# Substitutions in a minibinder against the FeoB G domain

The starting design, a 90-residue minibinder, laid two helices against the FeoB-type G domain of the FeoA/FeoB iron transporter fusion protein from Porphyromonas gingivalis. Every structure and binding outcome here was computed, not measured.

Target: VIRVALIGNPNCGKTSIFNRASGAHEHVGNYSGVTVEAKEGLFRHGDYKIEIIDLPGTYSLSPYSPEELYIRQYLSEETRPDLVLNVVDTCNLERNLYLTLQLKEMGLPVVIALNMFDEFEKKGDTFDYPALSAMLGIPMVPTVGRTGQGLPELFDTLISIHEG

Starting binder: MSEEERRDVRRALRTFRDARRMLREFGDDPRLRRAALLAVAAALRDLGAAVFRGHPDYEELREFLEERREQLSEGNEELYREIERLIREQ

The predicted pose of the binder on its target:
Amino acid sequence: VIRVALIGNPNCGKTSIFNRASGAHEHVGNYSGVTVEAKEGLFRHGDYKIEIIDLPGTYSLSPYSPEELYIRQYLSEETRPDLVLNVVDTCNLERNLYLTLQLKEMGLPVVIALNMFDEFEKKGDTFDYPALSAMLGIPMVPTVGRTGQGLPELFDTLISIHEG
Amino acid sequence: MSEEERRDVRRALRTFRDARRMLREFGDDPRLRRAALLAVAAALRDLGAAVFRGHPDYEELREFLEERREQLSEGNEELYREIERLIREQ
Repeated sequence: VIRVALIGNPNCGKTSIFNRASGAHEHVGNYSGVTVEAKEGLFRHGDYKIEIIDLPGTYSLSPYSPEELYIRQYLSEETRPDLVLNVVDTCNLERNLYLTLQLKEMGLPVVIALNMFDEFEKKGDTFDYPALSAMLGIPMVPTVGRTGQGLPELFDTLISIHEG
Repeated sequence: MSEEERRDVRRALRTFRDARRMLREFGDDPRLRRAALLAVAAALRDLGAAVFRGHPDYEELREFLEERREQLSEGNEELYREIERLIREQ
């Protein structure tokens, strides 16, 4: 079983990817300054079972808010996930990549879903994500969470990174 | 300094190294420039610049930001001034 933490900015399309991958209906969790719960999904891809842990949306991993502190602690503990799947709204790179840099420093393997890629292309935007991927050492896979486009490749990539 | 604080410093130093590399290669892209600068500012704000004094990853970033000030501050003048202020407050 590969344990994958799903993390990204609020409204990056993380929920759509979670629902498509797990086949589960979206479950809206309550977030408070005291307790933060995460949703879990389990599905099969190839010869592996993938457990996705859907963390609360966040803009950063600052130690100053309960949700961010919870995420920092979760990623640092002995029971931490095997990999981080960082969902990026490709139409808002600067905000999303700020979180990516903070995730990278935590020391777990990171894979990026460049989500909403269809909207990004419709706007005529580009950026050299293969070059950025090589520089950071973080695989990046275009996805469209609404339709599921790119998800098989994304999960293939997660498995490949897990296998080493 | 506690073990937790030492760990945070090591993580921030990795961020400084990654940010410098990103700014060097992609500094002409305002989106990537701003993402890197935000990460630097956050680490300086959280820990204070004094804890990084003398460490190569921090010193190389500081020198790089000074050398490339005109290019990298474009469109981010307020954020850049904040970073410079945080560096000086050691």

Binder helix 1 ran from a salt bridge with target Arg72, past target Glu105 and Lys104, to a nonpolar patch where its Phe26 met target Ala131, Leu132 and Met135. Helix 2 set Ala35, Leu38, Ala39 and Ala42 against the target helix carrying Leu97, Tyr98 and Leu101.

## 1. Arg11→Lys/Arg31→Val/Arg34→His/Ala39→Tyr

On helix 1, Arg11 hydrogen-bonded to target Ser76. On helix 2, Arg31 touched target Leu93 and Thr126, Arg34 met target Glu94, and Ala39 faced target Tyr98 and Leu101. The variant complex was predicted to hold together far less tightly than the starting one, which remained the current lead. No reliable pose emerged. Tyrosine may have crowded position 39, but its effect cannot be separated from the others.

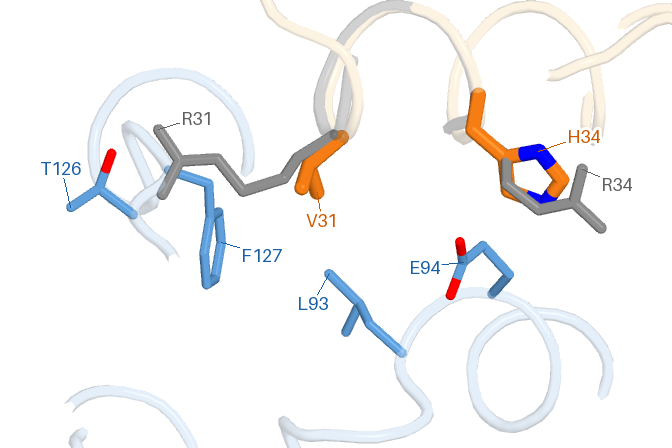
Arg31→Val/Arg34→His near target Leu93, Glu94, Thr126 and Phe127, with the old binder overlaid on the new pose (old side chains gray, new orange, target blue). In every panel, a dashed line is a polar contact in that particular model; the discussion ignores those that don't recur across predictions.

## 2. Arg21→Leu/Arg31→Ile/Leu38→Ala/Ala42→Gly

Binder Arg21 and Arg31 hydrogen-bonded to the target backbone at Met135 and Thr126, respectively, while binder Leu38 and Ala42 leaned on target Tyr98. Against the current lead, predicted binding was about a tie, and nothing was kept. Leu21 still touched target Met135, Ile31 nestled against target Leu93, Phe120 and Asp125, and Ala38 only grazed target Glu94. The Gly42 backbone hydrogen-bonded to target Tyr98. Gains and losses plausibly cancelled.

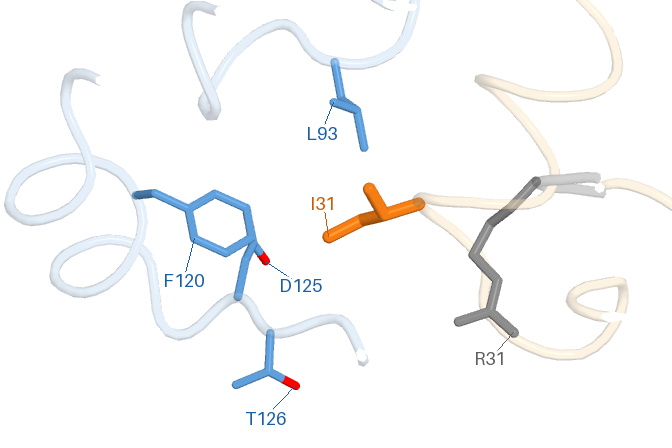
Arg31→Ile among target Leu93, Phe120, Asp125 and Thr126, with the old binder overlaid on the new pose.

## 3. Asp29→Asn

Here the substitution fell on a binder loop residue that brushed target Phe127. Predicted binding was essentially unaffected, and the current lead stood. Asn29 only skimmed target Thr126 and Phe127, suggesting that charge mattered little at this edge.

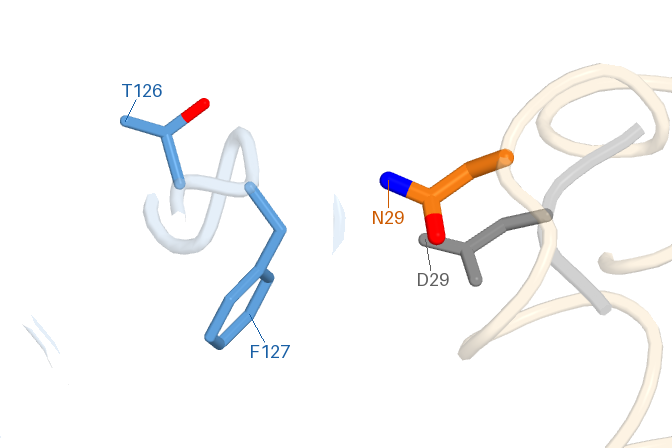
Asp29→Asn beside target Thr126 and Phe127.

## 4. Thr15→Phe/Asp18→Thr/Leu32→Arg/Leu38→Trp

On helix 1, Thr15 hydrogen-bonded to target Glu105 and Asp18 formed a salt bridge with target Lys104. On helix 2, Leu32 grazed target Leu97 and Leu132, and Leu38 met target Tyr98. The prediction flagged a large affinity loss, and the variant was dropped. Without a dependable pose, the cause is conjecture: two bulky rings, a missing salt bridge or a charge beside nonpolar surface could each have contributed.

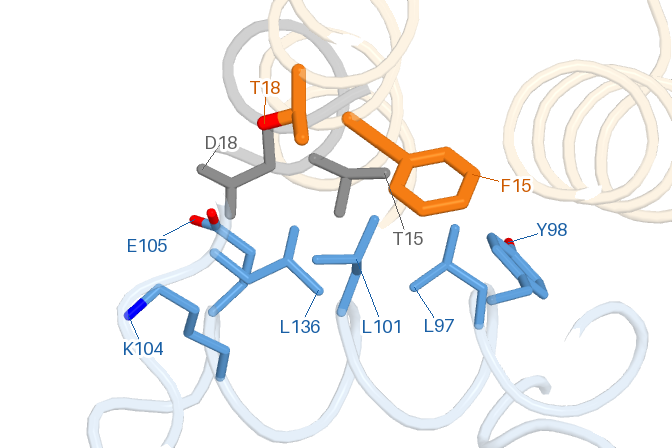
Thr15→Phe/Asp18→Thr near target Tyr98, Leu101, Lys104 and Glu105.

## 5. Asp8→Arg

Asp8, on helix 1, formed the salt bridge with target Arg72. The variant's computed affinity stayed roughly level with the current lead, so Asp8 remained. Arg8 found no steady partner, while binder Arg34 gained a salt bridge with target Glu94. The original pair was apparently either dispensable or compensated for.

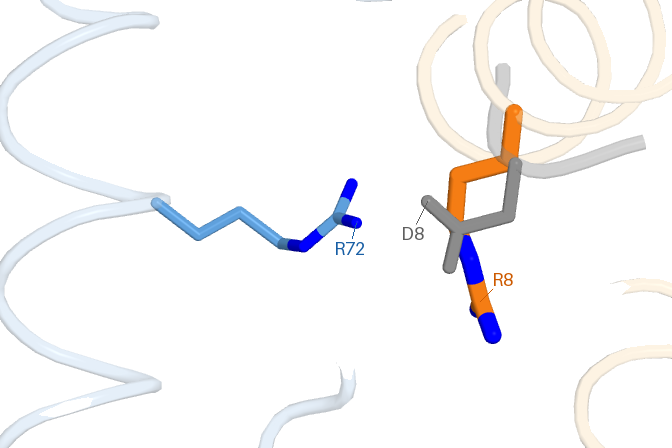
Asp8→Arg with target Arg72.

## 6. Arg11→Tyr/Arg31→Gln/Ala35→Arg/Ala36→Ile

Binder Arg11 rested on target Glu105 and Met106, and binder Arg31 on target Leu93. Along helix 2, Ala35 sat against target Glu94 and Leu97, and Ala36 just reached target Leu101. These substitutions were predicted to render binding far weaker, and none was kept. The variant could not be placed with confidence. Arginine may have been too large for position 35, though it was never tested alone.

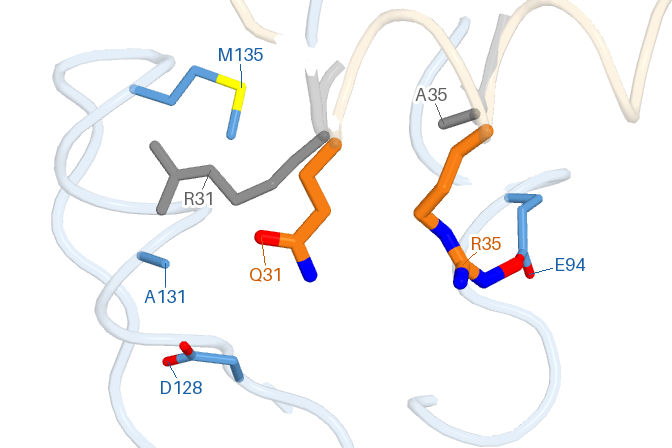
Arg31→Gln/Ala35→Arg with target Glu94, Asp128, Ala131 and Met135, the old binder overlaid on the new pose.

## 7. Ala43→Val

Ala43, on helix 2, had no consistent contact with the target. The variant was predicted to form a tighter complex and became the current lead. Val43 reached target Tyr98, so its two extra methyl groups probably filled space beside the ring. Elsewhere, binder Glu4 paired with target Arg72 and binder Thr15 met target Leu101, while binder Leu38 left target Tyr98.

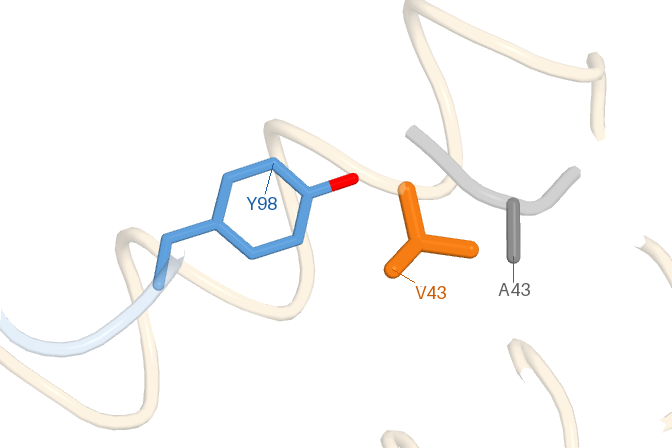
Ala43→Val beside target Tyr98.

## 8. Ala39→Val

In the current lead, Ala39 only brushed target Tyr98 and Leu101. Predicted binding gave a slight advantage to the variant, and Val39 was carried forward with Val43. It fitted against target Leu97, Tyr98 and Leu101, one helical turn from the first valine. A modest increase in nonpolar bulk again seemed to suit this surface.

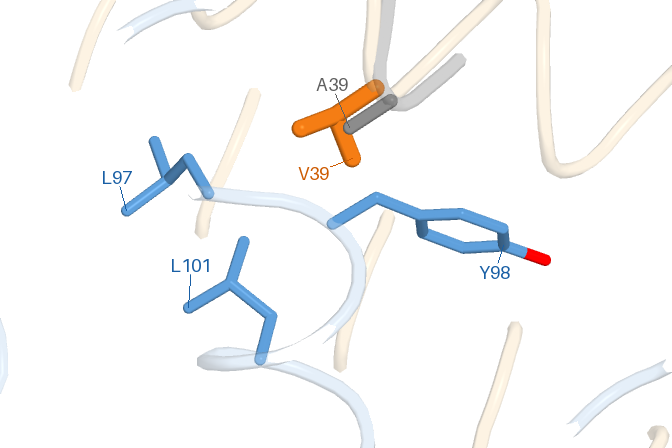
Ala39→Val with target Leu97, Tyr98 and Leu101.

## 9. Arg21→Leu

Here Arg21, which lay along target Met135 and hydrogen-bonded to its backbone, was replaced alone. Modelled binding was little affected, and the current lead held. Leu21 lost the hydrogen bond and scarcely reached the methionine, implying that this helix 1 contact contributed little.

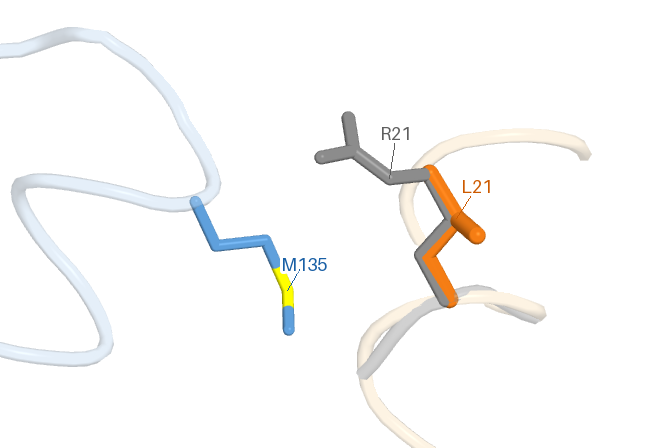
Arg21→Leu beside target Met135.

## 10. Met22→Ile/Arg31→Ile/Leu38→Ala/Val39→Ala

Binder Met22 touched target Leu97, Leu132 and Met135. Arg31 by now engaged target Thr90, Cys91, Phe120 and Phe127 and formed a salt bridge with target Glu94. Binder Leu38 met that same glutamate, and Val39 covered the patch around target Tyr98. Predicted affinity stayed about level, so the current lead was retained.

Ile22 kept only target Leu132, Ile31 met target Leu93, Phe120 and Asp125, and Ala38 still reached target Glu94. Ala39 held only target Tyr98, a loss of packing that the other substitutions may have offset.

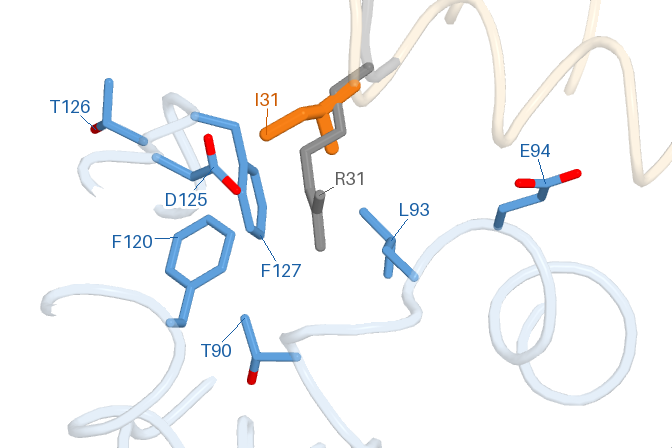
Arg31→Ile near target Thr90, Leu93, Glu94, Phe120 and Asp125.

## 11. Asp8→Glu/Glu25→Asn/Arg31→Pro/Ala42→Leu

On helix 1, Asp8 paired with target Arg72 and Glu25 rested on target Met135. On helix 2, Arg31 contacted target Glu94 and Phe120, and Ala42 abutted target Tyr98. The substitutions left the binder far weaker in the prediction and were discarded. There was no trustworthy pose to inspect. Proline could have disturbed helix 2, or leucine could have crowded the tyrosine.

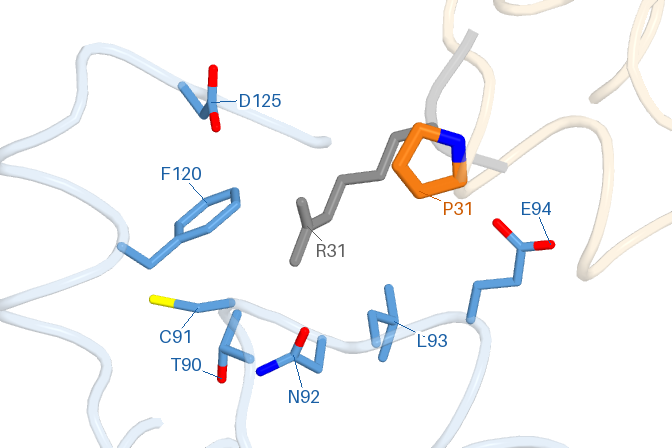
Arg31→Pro near target Thr90, Leu93, Glu94, Phe120 and Asp125.

## 12. Leu47→His

Leu47, farther along helix 2, made no lasting target contact. The prediction pointed to no real change in affinity, and leucine stayed. His47 also found no steady partner, as expected for a position outside the interface.

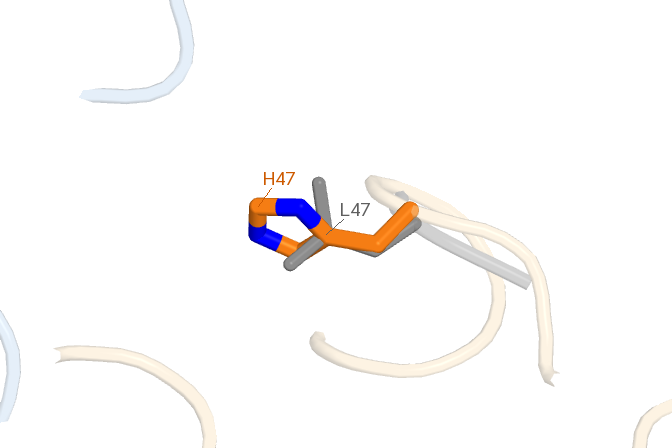
Leu47→His, with no target residue near enough to draw.

## 13. Arg21→Leu/Met22→Ile/Arg31→Ile/Leu38→Ala

Binder Arg21 and Met22 both touched target Met135, while binder Arg31 and Leu38 both touched target Glu94. The complex was predicted to be slightly tighter, and the variant became the current lead. Leu21 grazed target Met135, Ile22 met target Leu132, Ile31 lay against target Phe120 and Asp125, and Ala38 stayed on target Glu94. Binder Arg34 took over the salt bridge to that glutamate, and binder Asp8 gained a hydrogen bond to target Tyr64.

This design differed from variant 10 only in having Leu21 and Val39. Since Leu21 alone was neutral, the comparison supports valine at 39, but it does not show which of the four substitutions supplied the gain.

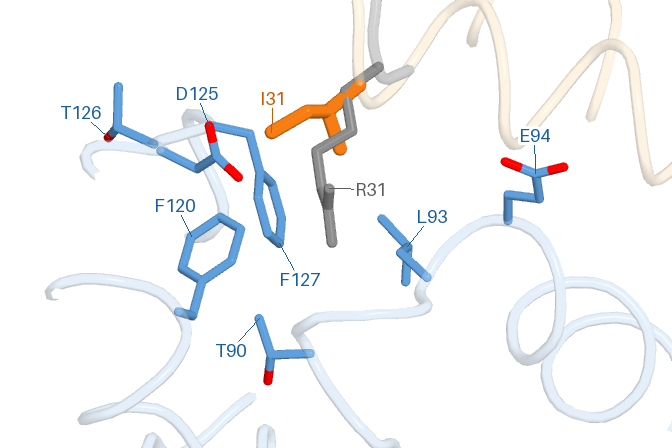
Arg31→Ile with target Thr90, Glu94, Phe120, Asp125 and Phe127.

## 14. Glu25→Phe

Binder Glu25 lay against target Met135. In predicted binding, variant and current lead roughly tied, and glutamate stayed. Phe25 touched the same methionine and no other contacts changed, so the ring apparently found nothing more to cover.

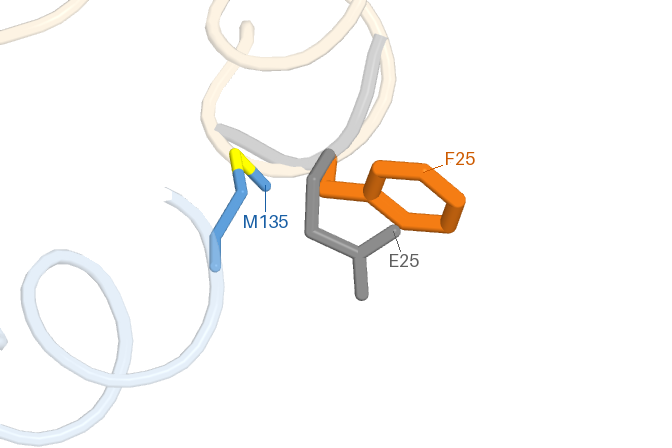
Glu25→Phe beside target Met135.

## 15. Val43→Ile

Here Val43, which rested on target Tyr98, was lengthened by one carbon. Computed binding was essentially unaffected, and valine was retained. Ile43 met the same ring, suggesting that valine already reached far enough.

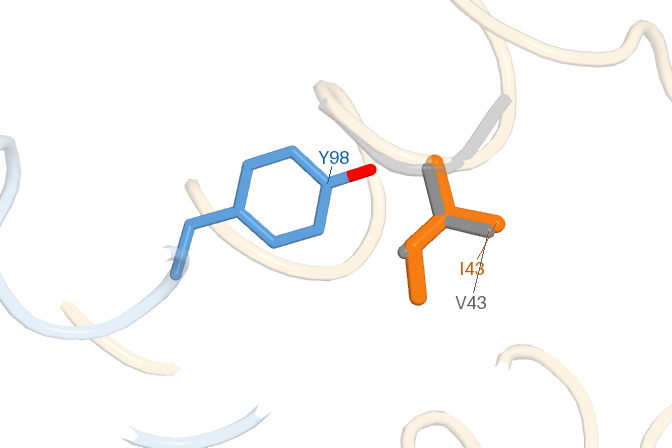
Val43→Ile beside target Tyr98.

## What the target wants from a binder

The best design was variant 13, carrying Arg21→Leu/Met22→Ile/Arg31→Ile/Leu38→Ala/Ala39→Val/Ala43→Val. Its interface was confidently modelled, and its predicted binding was far better than that of the start.

Final binder: MSEEERRDVRRALRTFRDARLILREFGDDPILRRAALAVVAAVLRDLGAAVFRGHPDYEELREFLEERREQLSEGNEELYREIERLIREQ

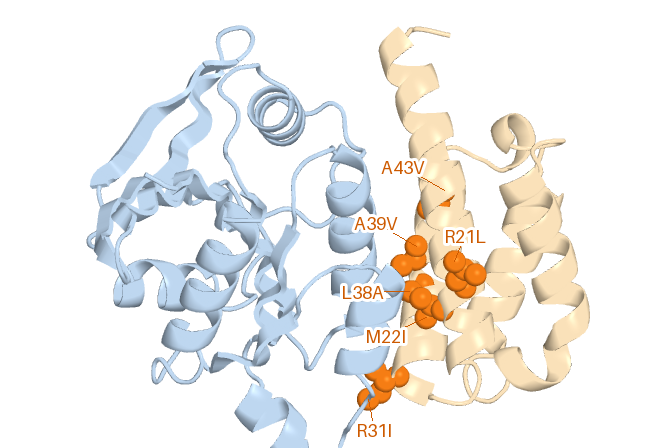
The final complex, with the target pale blue, the binder pale orange and side chains that differ from the start as orange spheres.

The predictions favor compact nonpolar side chains against target Leu97, Tyr98 and Leu101. The clearest evidence is for valine or isoleucine at binder position 43, with a smaller benefit from valine at 39, while alanines sit alongside at 35 and 42. Binder Ile22 and Phe26 cover the patch around target Leu132, and Ile31 meets target Phe120, although their separate contributions were not tested.

Around this core, the favored design pairs binder Glu4 and Asp8 with target Arg72, Arg14 with target Glu105, Asp18 with target Lys104, and Arg34 with target Glu94. Not every peripheral contact appears essential, since single substitutions at binder positions 8, 21, 25 and 29 changed little.

The predictions disfavor combinations that put large side chains at close-packed binder positions 15, 35, 39 or 42, arginine at 32, or proline at 31. Each appeared only alongside other substitutions, so these are suspected hazards rather than isolated causes.